The binder covered a surface of the target where a set of strands lies beside a helix, with a loop at one edge and charged side chains around a patch of leucines. The target was a type IV restriction endonuclease Mrr domain-containing protein from Roseiflexus, possibly just one domain of it, and the binder was a 114-residue nanobody (VHH).

Target sequence: MVKRSKPPDFERMAREAGYRITGIEQLRSNRWLLTLSDGNGRTVLVLAQARSLIGSADVQDLWELVRLRNPATGILLALDGSFSPTAHHTCAELRDQRLHLCTSLPSAAISAVEQSSANGAFASSR

Starting nanobody: QVQLVESGGGLVQAGGSLRLSCAASGSISNANRVGWYRQAPGKQRELVAAILGESLIVYADSVKGRFTLSRDNAKNTVYLQMNSLKPEDTAVYYCNVHSDEEYWGQGTQVTVSS

Predicted starting complex, target first:
């Protein structure tokens, strides 16, 4: 089913969460790829979908993008729906800490503080 | 349900070319992902090239500039043109489609001799 609707207000969503949008590409009528920058200049890649149920193959799509582009964070964003149990299972089985399944953008300020506390040591050891 | 049938694999000398085809039994025009993965002996299956959505094409770094992914929606067929082949391209190549569900072909062997 093709959804003919206005695109979500990604600019407002990103601004409210503390990100700057550096790229938007519409992949399908209900699917977008966003490139965001957090307060520390780290890249966050968001695969946003306006679909009622998001499954394991959608997690695979995000994972391939994350592996190829190596962002600090990859988010599968459910705009209008929820994640199936198999989506959660697949995400856990991939064991890639960059992947997150979200129904709203996580705050960049909270994520930056958490990463600064833990990943400061990780960044020097990687 | 969509059936995927690969063809075009075979043995080729390094520097040569092959064109893989994948015929789908149903429409792939609305798929979220259409592409090719490969698996060499003892290695994990890896993405080679995919069309994500209508026009975003991604390639593994190891094949950029040498491989070209395309599709013909009227024929429900996806193609992988492989040029400047190297022995490290030797693998079983799998067609993959994500639409309502995820579908895989049976694979076609590509062997590149030095």

Nothing here was measured: the structures and every verdict on binding came from computation. Numbering runs sequentially along each chain, without an antibody scheme.

In the starting model, the binder's CDR1 lay against target Arg28 and Arg31, and its Arg33 formed a salt bridge with target Asp61. CDR2 covered target Leu27, Leu65 and Leu68, while CDR3 met the helix around target Ala57 and Asp58. A script chose the substitutions, each time editing the best design so far, called the parent sequence below.

## Trial 1: S29A+A31Y

Binder Ser29 and Ala31, both in CDR1, each made a backbone hydrogen bond to target Arg28. Together, the substitutions were expected to help, and the result became the parent sequence.

Ala29 had no stable contact, and Tyr31 only grazed target Arg28. Elsewhere, the backbones of binder Asn32 and Ser99 gained hydrogen bonds to target Arg31 and Arg51, respectively, and binder Arg71 no longer sat near the like charge of target Arg28. The benefit may have come from a reseated binder, though this trial could not assign it to either substitution.

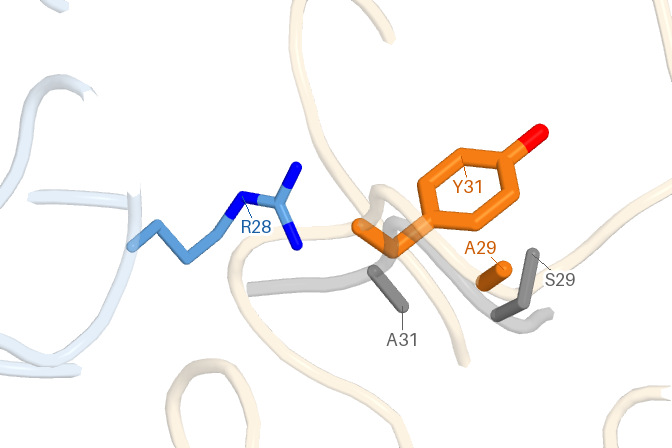
S29A+A31Y beside target Arg28, with old side chains in gray, new ones in orange and target residues in blue. These views use one predicted model apiece and draw its polar contacts as dashes; the discussion ignores those that don't recur across predictions.

## Trial 2: H98Y

In CDR3, binder His98 rested on target Ala57, Asp58 and Asp61 and hydrogen-bonded to Asp61. Tyrosine here was expected to hurt, so the parent sequence stayed.

Tyr98 still lay on target Ala57 and Asp58 and formed hydrogen bonds to Arg51 and Asp58, but it lost Asp61. The shorter histidine probably placed its polar atoms better for that carboxylate.

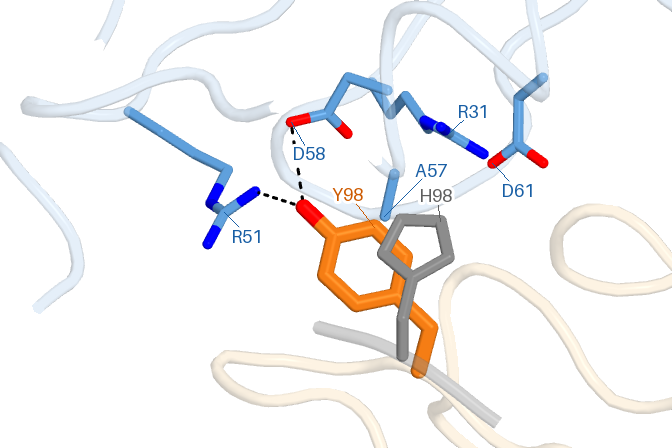
H98Y with target Arg31, Arg51, Ala57, Asp58 and Asp61.

## Trial 3: L56Y

Binder Leu56 in CDR2 sat against target Leu27. The change to tyrosine was expected to help and was carried forward.

Tyr56 spread across target Glu25, Leu27 and Leu33 and hydrogen-bonded to Arg69, while binder Asn32 gained a hydrogen bond to target Asp58. Tyrosine plausibly suited this spot because its ring could cover the strand surface while its hydroxyl reached a polar partner on the helix.

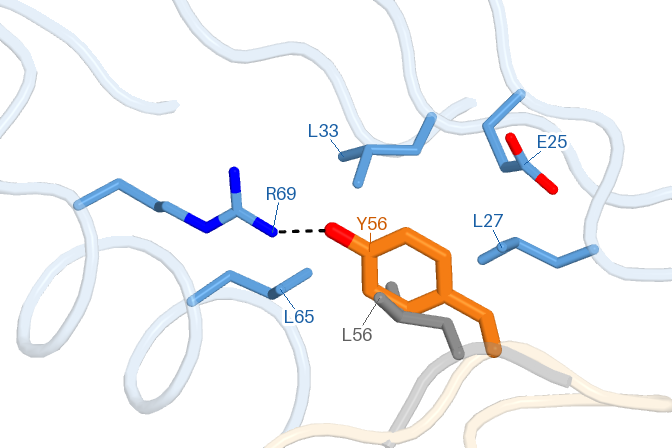
L56Y among target Glu25, Leu27, Leu33, Leu65 and Arg69.

## Trial 4: Y31A

This substitution restored alanine in CDR1, where binder Tyr31 only brushed target Arg28. It was expected to hurt a great deal, and tyrosine was kept.

Ala31 regained its backbone hydrogen bond to target Arg28, but binder Asn32 lost hydrogen bonds to target Arg28 and Asp58, and binder Arg33 no longer pressed against target Asp61. Tyrosine's own slight contact did not explain the penalty. A larger side chain may have helped to position the loop.

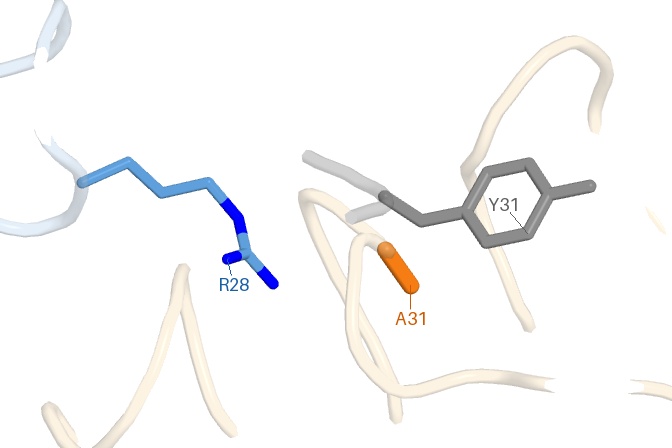
Y31A next to target Arg28.

## Trial 5: Y31F+G53A

Binder Tyr31 lightly touched target Arg28, and binder Gly53 in CDR2 just reached target Leu27 and Arg28. The pair was expected to hurt badly and was dropped.

Phe31 made a backbone hydrogen bond to target Arg28, and Ala53 leaned on target Leu27. However, the backbone-to-backbone hydrogen bond between binder Glu54 and target Leu27 disappeared. The added methyl may have pushed CDR2 off the strand, though this trial alone could not separate the substitutions.

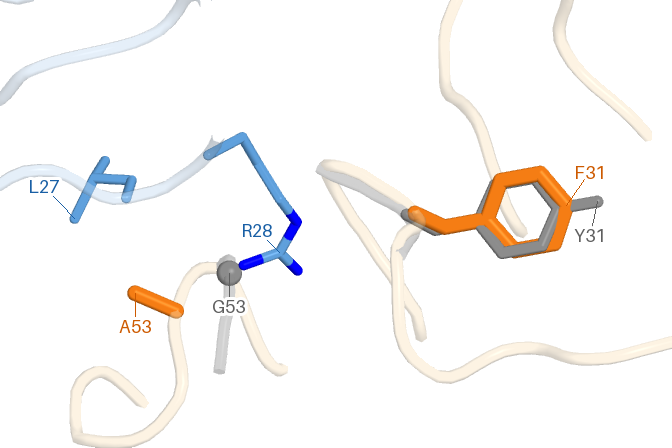
Y31F+G53A near target Leu27 and Arg28, with the old binder laid onto the new pose.

## Trial 6: V58I

Binder Val58 in CDR2 lay against Leu68 of the target helix. Isoleucine was expected to help, and it joined the parent sequence.

Ile58 had the same partner, so the contacts offered no direct explanation. Its extra carbon may simply have filled the hydrophobic space more closely.

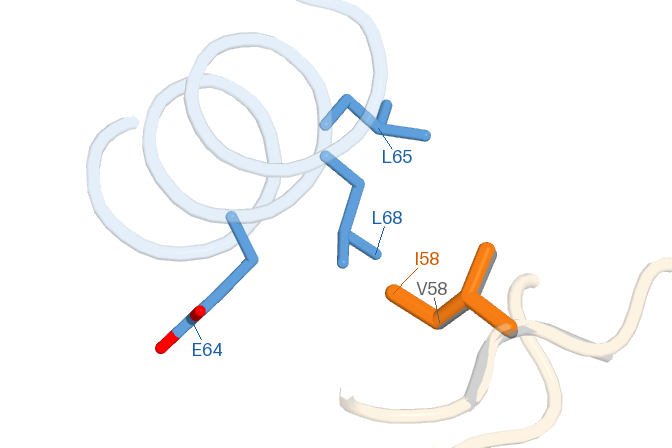
V58I against target Glu64, Leu65 and Leu68.

## Trial 7: Y56W

Binder Tyr56 covered target Glu25, Leu27 and Leu33 and hydrogen-bonded to Arg69. Tryptophan was expected to hurt considerably, leaving tyrosine in place.

Trp56 lay against target Leu27, Leu33, Leu65 and Arg69, but it gave up both the Glu25 contact and the hydrogen bond. The site apparently favored tyrosine's shape and hydroxyl over a larger ring.

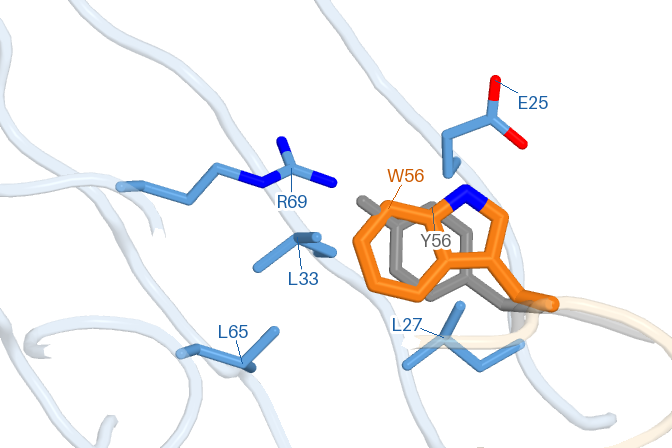
Y56W among target Glu25, Leu27, Leu33, Leu65 and Arg69.

## Trial 8: N30W

Binder Asn30 in CDR1 held target Arg28 through a backbone hydrogen bond. Swapping in tryptophan was expected to make little difference, and it was not adopted.

Trp30 kept that bond, which probably explained the tolerance. Binder Ala29 and Tyr31 gained backbone bonds to target Arg28, perhaps offsetting the bonds that binder Asn32 lost to target Arg28 and Asp58.

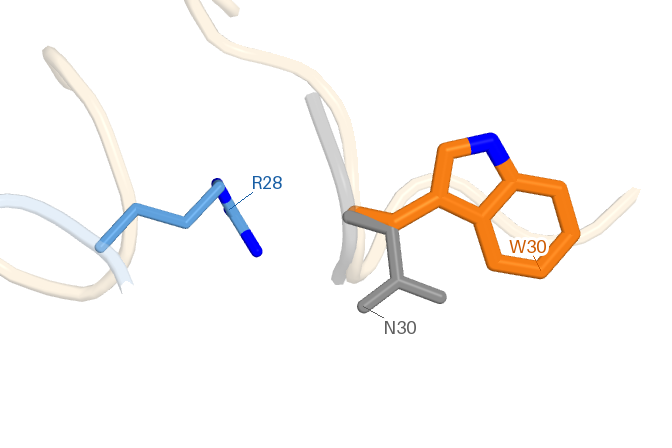
N30W beside target Arg28.

## Trial 9: E102D

Binder Glu102 in CDR3 made only glancing contact with target Ala57. Shortening it to aspartate was expected to hurt severely, so glutamate stayed.

Asp102 touched just as lightly, but binder His98 lost its contact with target Asp58 and its hydrogen bond to Asp61. Binder Asn32 also lost its bond to target Asp58. The effect looked indirect, possibly through the shape of CDR3.

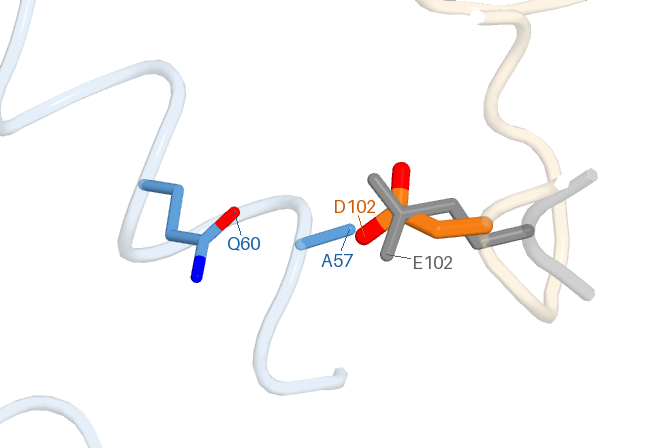
E102D near target Ala57 and Gln60.

## Trial 10: Y59F

Binder Tyr59, at the end of CDR2, scarcely reached target Leu68. Removing its hydroxyl was expected neither to help nor to hurt, and the parent sequence stood.

Phe59 was equally peripheral, suggesting that the hydroxyl contributed little to the interface.

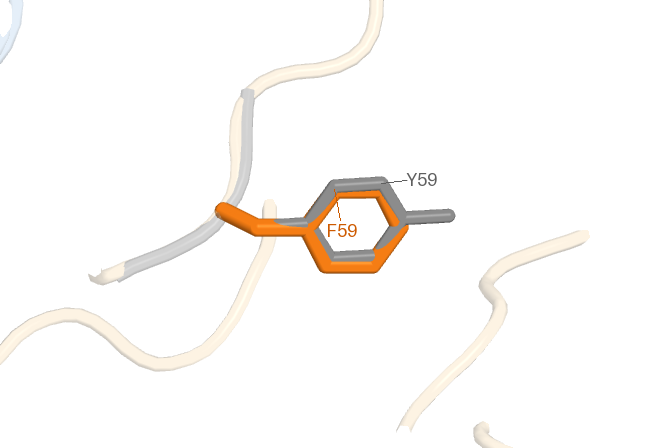
Y59F, with no target residue close enough to be drawn.

## Trial 11: I58D

Binder Ile58 made a hydrophobic contact with target Leu68. Aspartate was expected to hurt and was not kept.

Asp58 of the binder still touched target Leu68 and added a salt bridge to Arg69, while binder Asn32 lost its hydrogen bonds to the target. The salt bridge probably did not repay the cost of putting a carboxylate against a leucine.

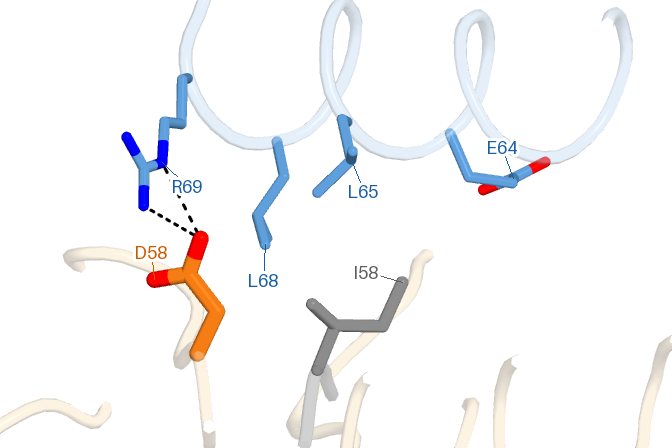
I58D against target Glu64, Leu65, Leu68 and Arg69.

## Trial 12: H98I

Binder His98 lay across target Ala57, Asp58 and Asp61, with a hydrogen bond to the last. With isoleucine, the change was expected to hurt substantially, and histidine remained.

Ile98 touched only target Ala57, and binder Asn32 lost its bond to target Asp58. A side chain that cannot form hydrogen bonds was likely a poor partner for this acidic stretch of helix.

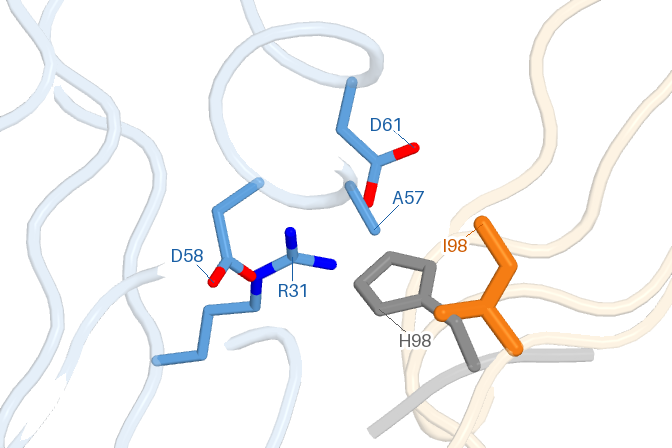
H98I with target Arg31, Ala57, Asp58 and Asp61.

## Trial 13: N32L+H98Y

Binder Asn32 hydrogen-bonded to target Arg28 and Asp58 and met Arg31 through close contact and a backbone bond. Binder His98 sat on target Ala57, Asp58 and Asp61, bonding to Asp61. The combination was expected to leave binding about unchanged and was not carried forward.

Leu32 lay against target Arg28, Arg31 and Arg51 and kept the backbone bond, while Tyr98 again bonded to target Arg51 and Asp58. Binder residues 29, 31 and 53 gained backbone bonds to target Arg28. Leucine may have offset the earlier tyrosine penalty, but it was not tested alone, and the parent sequence had changed since then.

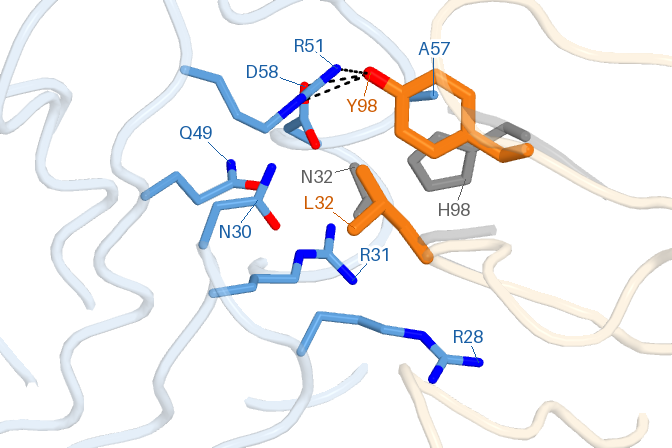
N32L+H98Y among target Arg28, Arg31, Arg51, Ala57 and Asp58.

## Trial 14: N32G+Y56M

Binder Asn32 linked target Arg28, Arg31 and Asp58, while binder Tyr56 covered target Glu25, Leu27 and Leu33 and bonded to Arg69. Replacing both was expected to hurt heavily, and neither change was kept.

The model gave no reliable placement of the binder, so new contacts could not be read. Stripping polar groups and surface from both loops was a plausible cause, with each substitution's share unknown.

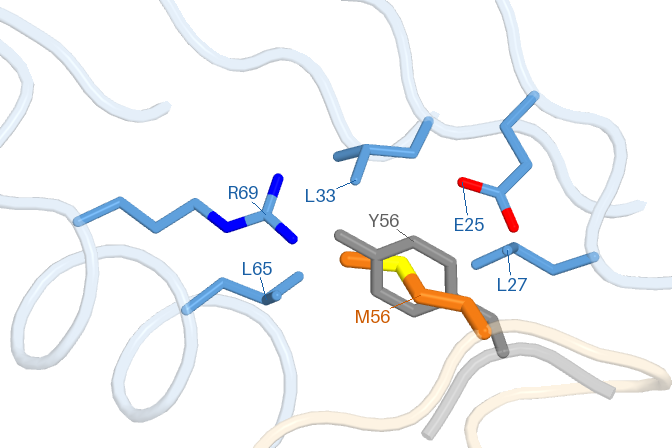
Y56M with target Glu25, Leu27, Leu33, Leu65 and Arg69.

## Trial 15: Y31Q+D100Y

Binder Tyr31 skimmed target Arg28, and binder Asp100 in CDR3 formed a salt bridge with target Arg51. Little net effect was expected, so the parent sequence was retained.

Gln31 also skimmed target Arg28. Tyr100 lay against target Arg51, and binder Ser99 gained a further hydrogen bond to that arginine. These contacts may have replaced the salt bridge, although opposing effects of the substitutions could not be excluded.

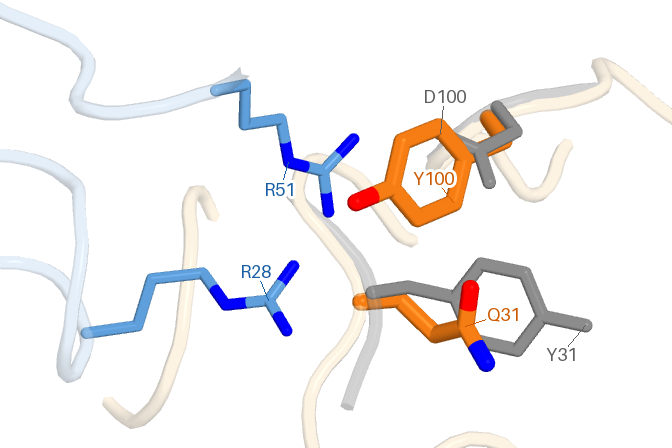
Y31Q+D100Y near target Arg28 and Arg51.

## Trial 16: G53W+E102I

Binder Gly53 sat at the edge of contact with target Leu27 and Arg28, as did binder Glu102 with target Ala57. These substitutions were expected to hurt greatly and were discarded.

The predicted arrangement was too uncertain to interpret. Tryptophan may have crowded the strand, or isoleucine may have disturbed CDR3, but the trial could not distinguish these possibilities.

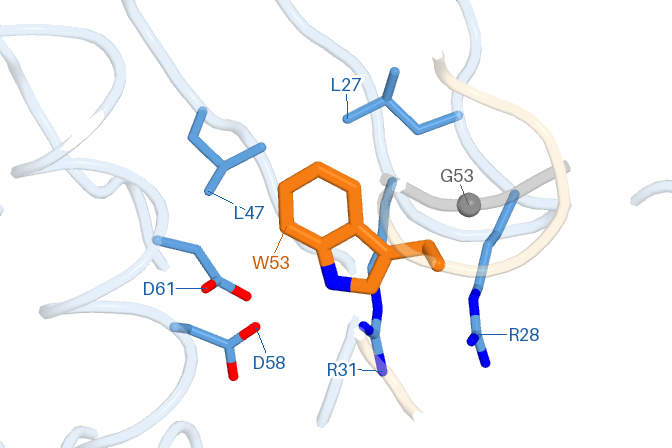
G53W with target Leu27, Arg28, Arg31, Asp58 and Asp61.

## Trial 17: A29S+S99T

Binder Ala29 had no lasting contact, and binder Ser99 made a backbone hydrogen bond to target Arg51. Changed together, they were expected to hurt, and the parent sequence held.

Ser29 likewise found no partner. Thr99 lost the bond to target Arg51, binder His98 eased away from target Asp61, and binder Asn32 lost its bond to target Asp58. Threonine's branch may have shifted CDR3, though a role for Ser29 remained possible.

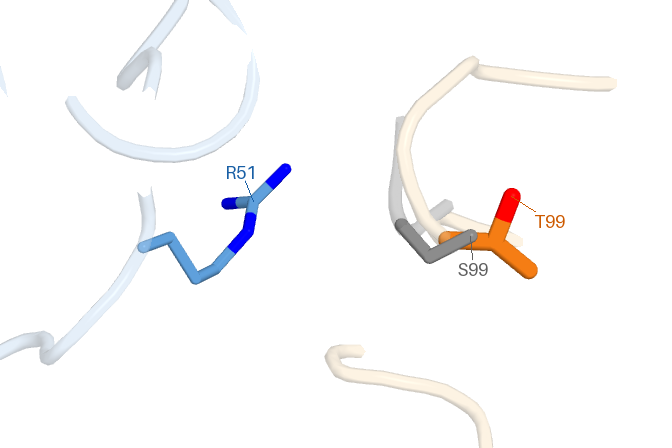
S99T beside target Arg51.

## Trial 18: Y31F

Binder Tyr31 had only its faint contact with target Arg28. Phenylalanine was expected to make essentially no difference, and tyrosine stayed.

Phe31 touched the arginine just as faintly, so the hydroxyl appeared dispensable. This pointed to G53A as the likelier problem in trial 5, although that trial preceded V58I.

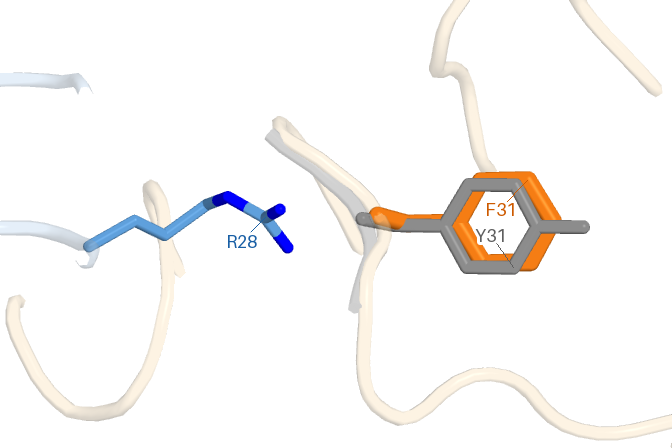
Y31F next to target Arg28.

## The resulting design

The best design came from trial 6 and carried S29A+A31Y+L56Y+V58I. It was predicted to bind far better than the starting nanobody, with a confidently modelled interface.

Final sequence: QVQLVESGGGLVQAGGSLRLSCAASGSIANYNRVGWYRQAPGKQRELVAAILGESYIIYADSVKGRFTLSRDNAKNTVYLQMNSLKPEDTAVYYCNVHSDEEYWGQGTQVTVSS

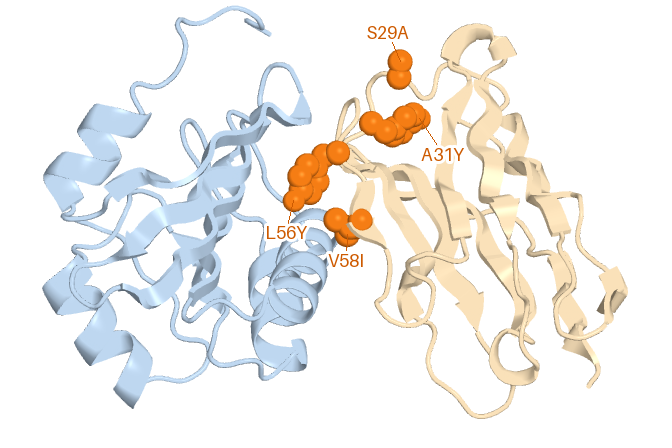
The whole final complex, with the target in pale blue, the binder in pale orange and side chains that differ from the start as orange spheres.

On the target's leucine patch, the predictions favored tyrosine at binder position 56, covering target Leu27 and Leu33 while bonding to Arg69, and isoleucine at binder position 58, against target Leu68. Binder Leu52 and Leu47 added untested contacts with target Leu65 and Glu64.

Against the acidic helix, they favored binder His98 bonding to target Asp61, alongside the untested salt bridge from binder Arg33. Around target Arg28, Arg31 and Arg51, much of the modelled recognition used the binder's backbone at Asn30, Asn32 and Ser99, with side-chain help from Asn32 and Asp100. Binder positions 30 and 59 tolerated the changes tried.

Some lightly contacting binder residues also seemed to matter. The predictions favored a side chain larger than alanine at 31, glutamate at 102 and, less certainly, serine at 99 and glycine at 53, next to the backbone bond between binder Glu54 and target Leu27. They argued against tryptophan at 56, aspartate at 58 or 102, isoleucine or a lone change to tyrosine at 98, and shrinking position 31 to alanine.